Editing a nanobody against an NAD(P)H-binding protein from Levilactobacillus brevis

Target, the NAD(P)H-binding protein: MKDSGLVRIKLVICQTKADMTLLIDLDGAVKTMQAAEIAGVSRFLMISMLFAEDRNLWADPLKPLYVAKFYADNWLVRQTHLDYTIVQPGALSFHAGTGLIKSDPLAVGSVPRADLAAFLVAALHAPQTIGKTIPLLSGDQSIAQVIDQL

Starting nanobody: QVKLEESGGGSVQTGGSLRLTCAASGRTDDLYITGWFRQAPGKEREFVSGILSNGEDLGYADSVKGRFTISRDNAKNTVDLQMNSLKPEDTAIYYCAASLDPFFLLTPSDFAYWGQGTQVTVSS

Predicted starting complex, target first:
């Protein structure tokens, strides 16, 4: 194990990033859930990650983010009474939004950022998304069609 | 470990073309996203384009849309950026970056592996 000045600086930066991920993406998410319950706001939308529940796909440099998302999602589901919807987008692309998506837990791919935004707005007004974890990719179905099939 | 090496940079006049190649070596079977970033002097590194291992491109920054094309050759483990109709504003160091991870906001912090960069200079 080499312990040089460059290696120590690199490890501190990595630990700092991991600490900020834990403070923001896990602890911050839980605090937001607790604040919503205290305020009497029951509807809660969470942006997670495609495959957040599959540890075999957790790879650096995003492994701390996967860990934070997995446990934040678990807290939302198990430790709150919020009417939650968890959305798991694929890679966010720069393509123009199409309004056409799919929700396939076994697929990989991308989704335009505009279509993620449009889905979140639709889900906010769709009770059938309550209590659901929804993978989100570009596809061939309208947002309404995907919501109707939940 | 993955190693990325850019090539194809250089100087060209406005309206010219260059083709950048990113060659990946080492443990390349696990790479999910390969992309191109660029950094002009005094500016932050910005996303140019990316491509998934299945060949699906992730789009292009507005400033290069219609002029640049990303492509992948899985047999050679290369990702190319064809840059046409170059403008002085395209002058930058171009970096290849890669990641094993399917979820990205396409920011520099999302990428585990980086090449050394190749200079592209577009003169008027």
């Amino acid at each position: 194990m080499k312990d040089s000045g460059l290696v120590r600086i690199k490890l501190v930066i990595c630990q700092t990033k991991a600490d900020m991920t834990l403070l923001i993406d896990l602890d911050g998410a839980v605090k937001t859930m607790q604040a919503a319950e205290i305020a009497g706001v029951s509807r809660f939308l969470m942006i997670s990650m495609l495959f957040a529940e599959d540890r075999n796909l957790w790879a650096d440099p995003l492994k701390p983010l996967y860990v934070a998302k997995f446990y934040a999602d678990n807290w939302l589901v198990r430790q709150t009474h919020l009417d939650y919807t968890i959305v798991q987008p694929g890679a966010l692309s720069f393509h123009a939004g199409t309004g056409l998506i799919k929700s396939d837990p076994l697929a990989v791919g991308s989704v335009p950022r505009a279509d993620l935004a449009a889905f979140l707005v639709a889900a906010l007004h769709a009770p059938q998304t309550i209590g659901k974890t929804i993978p989100l990719l570009s596809g061939d179905q309208s947002i309404a069609q995907v919501i109707d099939q939940l | 470990q993955v190693k990325l090496e850019e090539s194809g940079g250089g100087s060209v006049q406005t309206g010219g073309s260059l083709r950048l190649t990113c060659a990946a070596s080492g443990r390349t079977d696990d790479l999910y996203i390969t992309g191109w970033f660029r950094q002009a002097p005094g500016k932050e590194r910005e996303f140019v384009s990316g491509i998934l291992s299945n060949g699906e491109d992730l789009g292009y920054a507005d400033s290069v849309k219609g002029r640049f094309t990303i492509s992948r050759d899985n047999a050679k483990n290369t990702v190319d950026l064809q840059m046409n109709s170059l403008k002085p504003e395209d002058t930058a160091i171009y970096y290849c970056a890669a990641s094993l991870d399917p979820f990205f906001l396409l920011t520099p912090s999302d990428f585990a592996y980086w090449g050394q960069g190749t200079q592209v200079t577009v003169s008027s």

The site is mostly loops. One side includes target Met49, Phe51, Leu57, Leu62 and Tyr66, and the other includes target Pro89 to His95 and Val108 to Ser110. The nanobody's CDR3 reaches both sides, while CDR1 and CDR2 start out against the second. Numbering is sequential along each chain, without an antibody scheme. All structures and binding outcomes here are computed, and experiments might disagree.

Trial 1 combines L58P, D101L and F104T. Binder Leu58 rests on target Ser93 and pairs backbones with Phe94. Binder Asp101 hydrogen-bonds to target Tyr66, binder Phe104 pairs backbones with target Leu92, and both touch target Leu62. Predicted affinity is lower than at the start. The variant cannot be placed reliably, so its contacts are unknown. Proline lacks a backbone NH and could upset the pairing with Phe94, though any of the edits might be responsible.

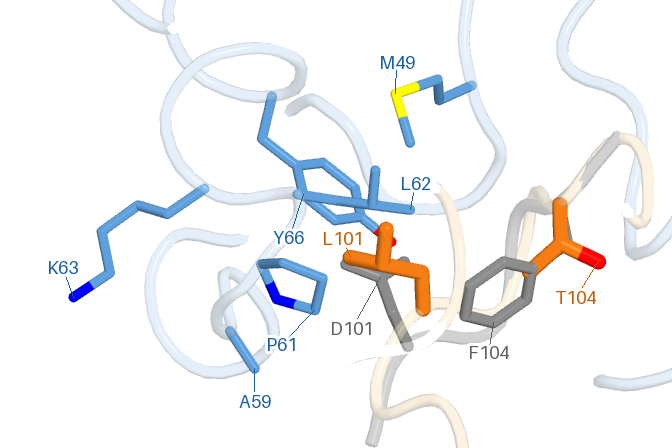
D101L and F104T overlaid on the earlier pose near target Leu62 and Tyr66, with old side chains gray, new ones orange and target residues blue. The close-ups each come from a single predicted structure, whose polar contacts are dashed; the text goes by what most predictions agree on, which may be fewer bonds.

Trial 2 makes E56R, G59I and L106T. Binder Glu56 hydrogen-bonds to target Ser110, the binder's Gly59 backbone bonds to target His95, and binder Leu106 lies against target Phe94. The variant comes out behind in the prediction, with no dependable binding mode. Reversing a charge, replacing a flexible glycine and shortening a hydrophobic side chain are all plausible costs.

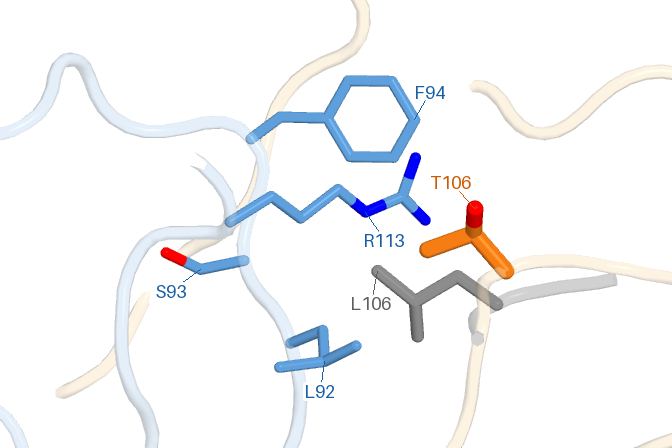
L106T overlaid on the earlier pose, beside target Leu92, Phe94 and Arg113.

Trial 3 pairs G59D with D101P, replacing the binder residues that hydrogen-bond to target His95 and Tyr66. Predicted affinity is essentially unchanged, so the start remains the current lead. Asp59 keeps the backbone bond and leans on target Phe94 and His95, while Pro101 only grazes target Leu57 and Tyr66. Added contact in CDR2 may offset lost contact in CDR3.

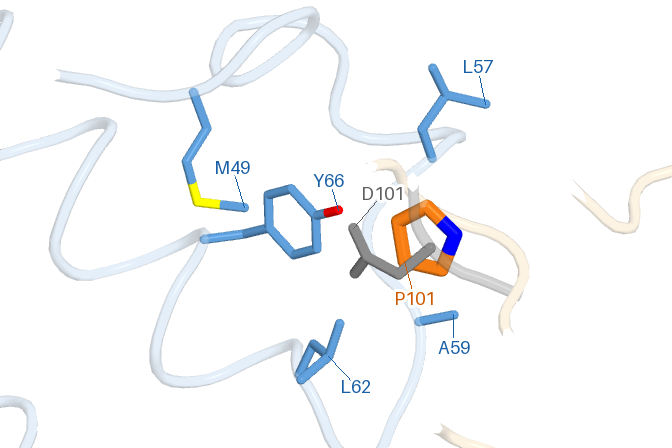
D101P among target Leu57, Leu62 and Tyr66.

Trial 4 brings together Y32N, E56L and G59I. Binder Tyr32 sits against target Val108 and hydrogen-bonds to the Gly109 backbone, while Glu56 and Gly59 bond to target Ser110 and His95. These edits are expected to reduce affinity. No trustworthy pose emerges. Leucine cannot reproduce glutamate's side-chain hydrogen bond and asparagine lacks tyrosine's reach, either of which may contribute.

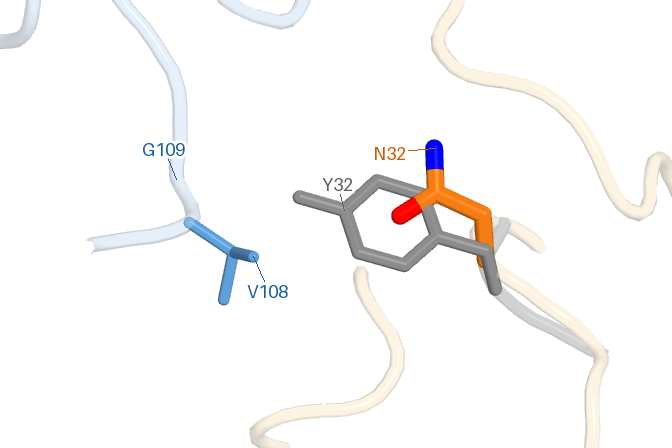
Y32N overlaid on the earlier pose, next to target Val108 and Gly109.

Trial 5 is G59Y alone, at the glycine whose backbone bonds to target His95. Predicted affinity is lower, and the nanobody's placement is uncertain. An aromatic ring may be hard to accommodate here, although the tolerated aspartate suggests that some side chains can fit.

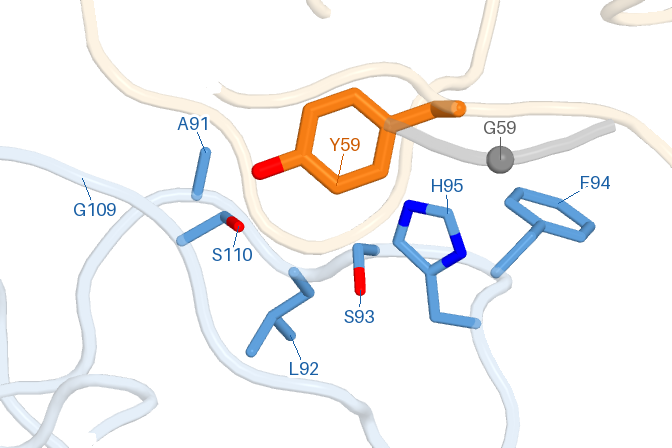
G59Y overlaid on the earlier pose, near target Ser93, Phe94 and His95.

Trial 6, Y32D, removes the ring that touches target Val108 and bonds to Gly109. It comes out behind the start in the prediction, without a pose firm enough to read contacts from. A short, charged side chain is probably a poor substitute against the nonpolar valine.

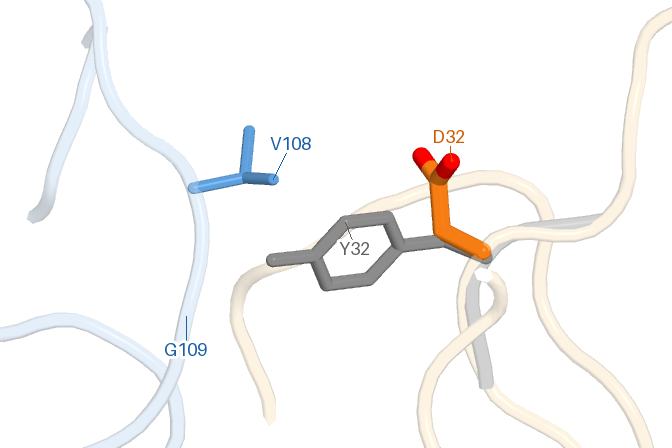
Y32D beside target Val108 and Gly109.

Trial 7 makes L100F and D101M in CDR3, where Leu100 touches target Ala59 and Asp101 meets target Leu62 and Tyr66. Predicted affinity is much higher, and this becomes the current lead. The nanobody shifts, putting Phe100 against target Asp60 and Met101 among target Met49, Phe51, Leu57 and Tyr66. Binder Tyr32 also reaches target Phe51, and binder Leu52 and Asn54 engage target Val108. Flexible, nonpolar methionine likely suits this hydrophobic cluster better than a short carboxylate, which is costly to strip of water, but the two edits share the credit.

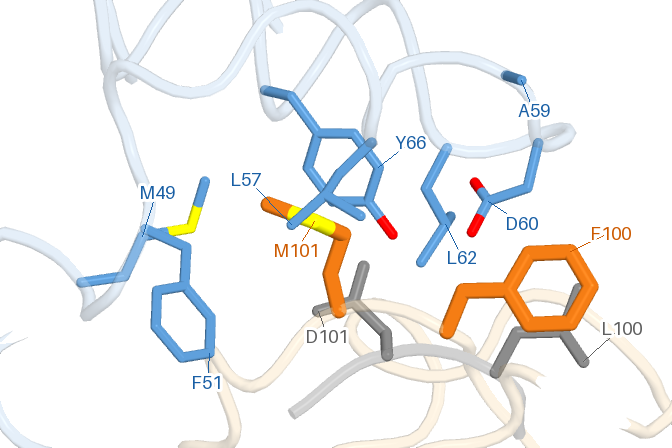
L100F and D101M with target Met49, Phe51, Leu57, Asp60 and Tyr66.

Trial 8 tries M101R, F103S and F104G. Binder Met101 occupies that cluster, Phe103 touches target Ser48, Met49 and Lys69, and Phe104 now just brushes target Leu92. The prediction is about level, and the edits are not kept. Arg101 contacts the same cluster and hydrogen-bonds to the backbone of target Leu50 and Phe51. Ser103 still touches target Met49, and Gly104 pairs backbones with target Leu92, but the recent gains at binder Tyr32, Leu52 and Asn54 disappear. Arginine's long aliphatic stem may stand in for methionine.

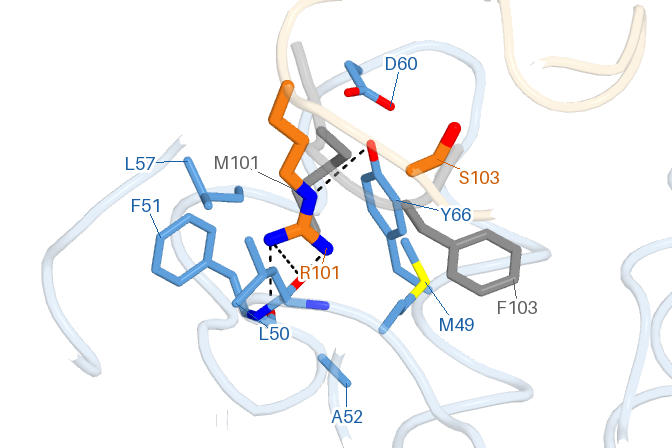
M101R and F103S near target Met49, Leu50, Phe51 and Tyr66.

Trial 9 is F104L, at the binder residue that skims target Leu92. Predicted affinity hardly moves, so the current lead stays. Leu104 settles against target Ile47, Pro89 and Leu92. The extra contacts bring no clear benefit, but the ring appears dispensable.

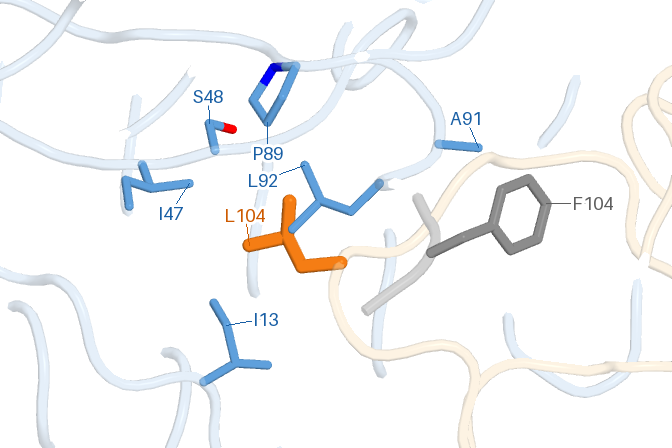
F104L among target Ile47, Pro89 and Leu92.

Trial 10, S99L, replaces a binder serine that hydrogen-bonds to target Tyr66. The variant comes out far behind in the prediction. Leu99 finds no lasting partner, the pose shifts, and binder Tyr32, Leu58 and Ala112 lose contact with target Phe51, Ala91 and Leu62, respectively. Such scattered losses suggest that the larger side chain disturbs how CDR3 seats the nanobody.

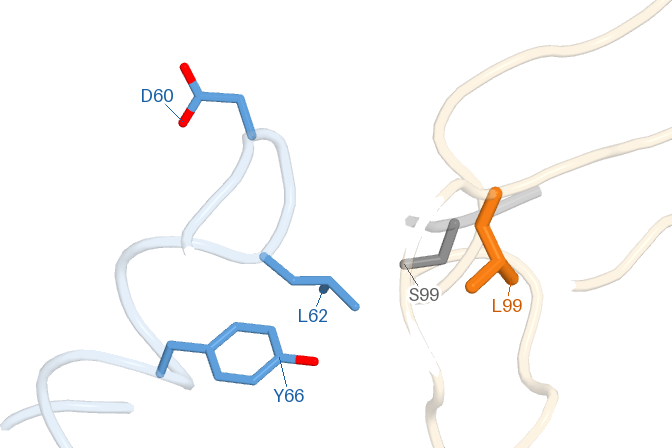
S99L near target Asp60, Leu62 and Tyr66.

Trial 11 combines F103G, F104L and L105M. Binder Phe103 lies against target Ser48, Met49 and Lys69, while Phe104 and Leu105 make only glancing contact around target Leu92. Together the edits are expected to enhance affinity, and all are carried forward. Gly103 and Leu104 sit lightly near target Gly90, and the Met105 backbone hydrogen-bonds to target Arg113. These sparse contacts explain little, though shedding two rings might let the loop settle more comfortably.

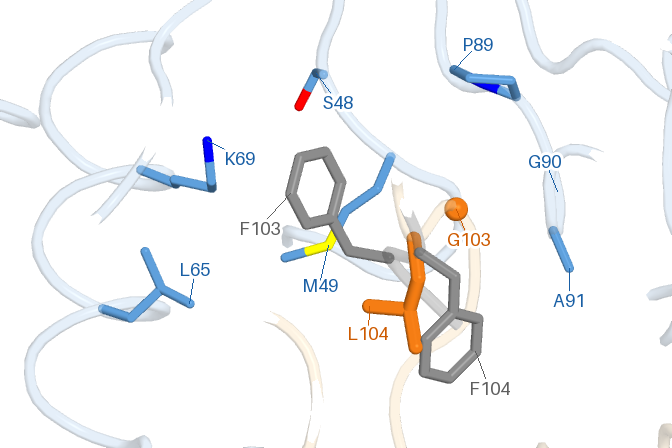
F103G and F104L with target Ser48, Met49, Lys69, Gly90 and Ala91.

Trial 12 is Y113F, removing the hydroxyl from a binder tyrosine that rests on target Ala59 and Pro61. It comes out ahead in the prediction and becomes the current lead. Phe113 keeps the Ala59 contact, binder Asp30 gains target Leu57, and binder Pro102 gains target Met49. A plain ring may better suit this nonpolar spot. Binder Ser99 loses its hydrogen bond to target Tyr66, so that bond seems inessential.

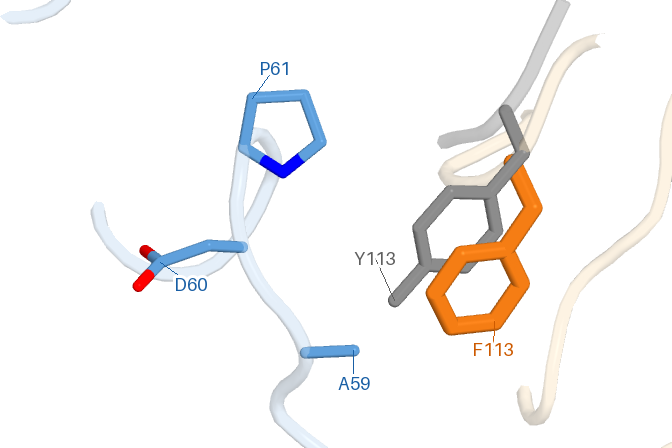
Y113F beside target Ala59, Asp60 and Pro61.

Trial 13 makes S99I, P102V and L106W. Binder Ser99 is just within reach of target Tyr66, Pro102 nestles against target Met49, Leu50, Gly90 and Ala91, and Leu106 touches target Phe94. Predicted affinity is much lower. Yet every new residue finds partners on the target: Ile99 meets Pro61 and Leu62, Val102 meets Phe51, Gly90 and Ala91, and Trp106 touches Ala91 and Phe94 while bonding to the Leu92 backbone. Meanwhile binder Arg27, Asp30 and Asn54 lose contacts. A bulkier CDR3 without its proline may fit locally at the expense of the other loops.

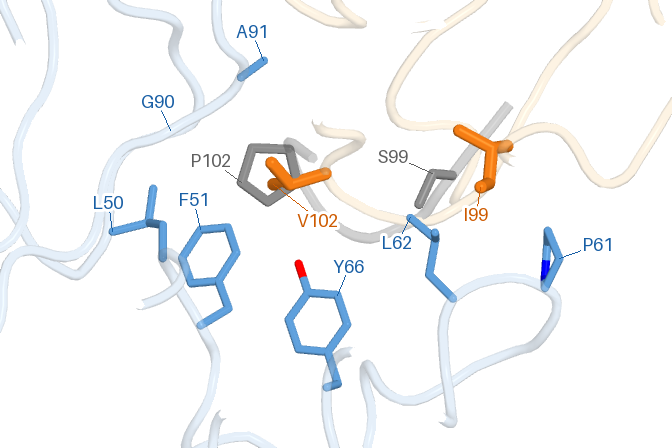
S99I and P102V with target Phe51, Pro61, Leu62, Gly90 and Ala91.

Trial 14, G59A, adds a methyl group where the binder now only grazes target Phe94 and His95. This is expected to reduce affinity sharply, and no reliable pose is found. Glycine's backbone freedom may matter, but neither that nor size explains why aspartate was tolerated alongside D101P in the starting design.

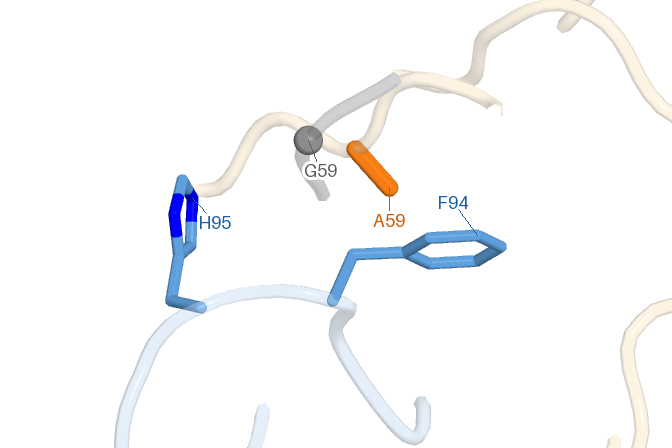
G59A overlaid on the earlier pose, beside target Phe94 and His95.

Trial 15 applies F100L, M101L and F113Y. Binder Phe100 touches target Leu57 and Ala59, Met101 spans target Met49, Phe51, Ala52, Leu57 and Tyr66, and Phe113 touches target Ala59. The prediction puts the variant behind the current lead. Leu100 meets target Asp60, Leu101 retains only Leu57 and Tyr66, and Tyr113 skims target Pro61. Branched leucine probably reaches less deeply than methionine, though undoing the favorable Y113F could also contribute.

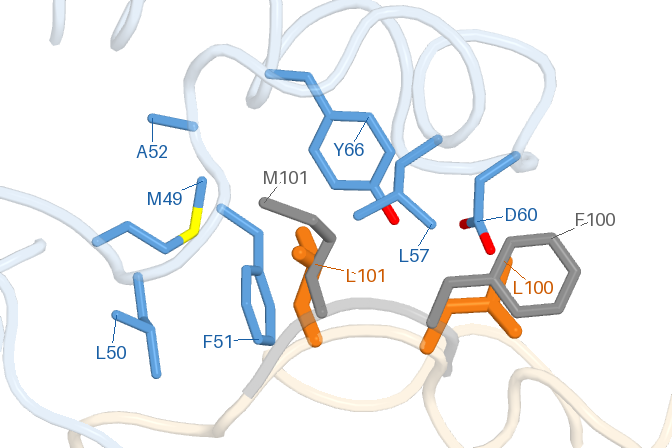
F100L and M101L near target Met49, Phe51, Leu57, Asp60 and Tyr66.

Trial 16 combines L52D, M101L and L104T. Binder Leu52 covers target Val108, Gly109 and Ser110, Met101 sits in the hydrophobic cluster, and Leu104 touches target Ile47. Predicted affinity is far lower. In a shifted pose, Asp52 has no stable contact, Leu101 ends up at target Gln15, and the Thr104 backbone bonds to target Arg113. CDR1 loses contacts too. Weakening nonpolar packing on both sides of the site may be what displaces the nanobody.

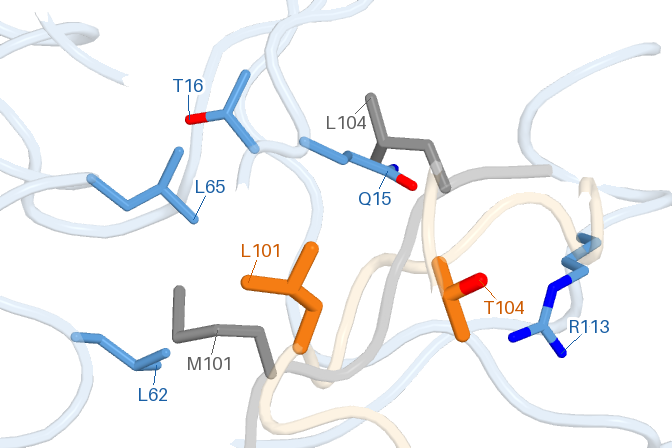
M101L and L104T near target Gln15 and Arg113, with the old binder overlaid on the new pose.

Trial 17 is L58Q, at a leucine that lies against target Ala91 and Ser93 and pairs backbones with Phe94. It comes out far behind in the prediction, with no well-defined pose. Glutamine could in principle make the same backbone bond, so leucine's nonpolar packing probably helps hold this stretch in place.

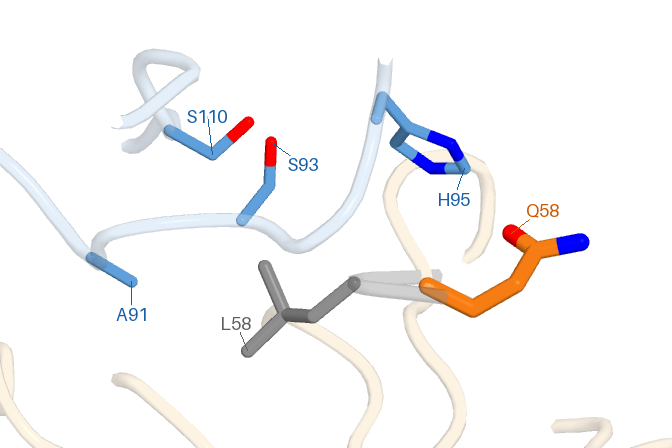
L58Q overlaid on the earlier pose, near target Ala91, Ser93 and His95.

The best design is the one from trial 12, carrying L100F, D101M, F103G, F104L, L105M and Y113F. Its predicted affinity is much higher than the start's, and its interface is modelled with confidence.

Final nanobody: QVKLEESGGGSVQTGGSLRLTCAASGRTDDLYITGWFRQAPGKEREFVSGILSNGEDLGYADSVKGRFTISRDNAKNTVDLQMNSLKPEDTAIYYCAASFMPGLMLTPSDFAFWGQGTQVTVSS

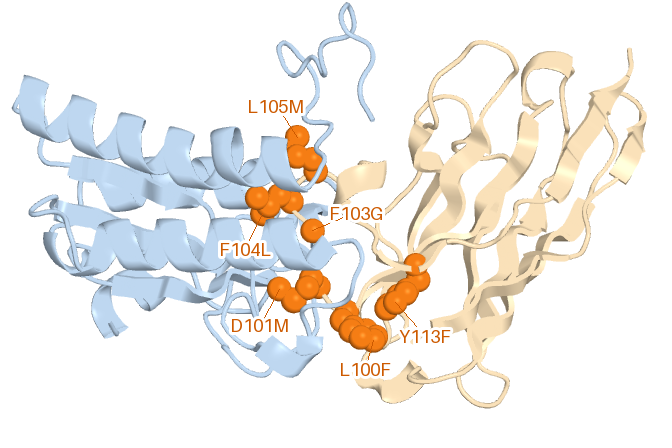
The final complex, with the target pale blue, the nanobody pale orange and side chains that differ from the start as orange spheres.

For this target, the predictions favor a long, flexible side chain at binder position 101, reaching into target Met49, Phe51, Leu57 and Tyr66. Methionine paired with Phe100 gives the large gain, arginine is tolerated in one combination, and every variant with leucine there falls behind. Nearby, they favor phenylalanine over tyrosine at 113 and a small serine at 99, while positions 103 and 104 need no aromatic rings.

Across the site, they favor keeping binder Tyr32 against target Val108 and Gly109, nonpolar Leu58 against target Ala91 and Ser93, and glycine at 59. Binder Leu52, Glu56, Pro102 and Leu106 also line the interface, but change only in groups, so their individual importance is uncertain. The edits to avoid, by these predictions, are a short polar residue at 32, glutamine at 58, alanine or a large hydrophobic residue at 59, and bulk at 99. New local contacts deserve caution whenever the other loops lose theirs.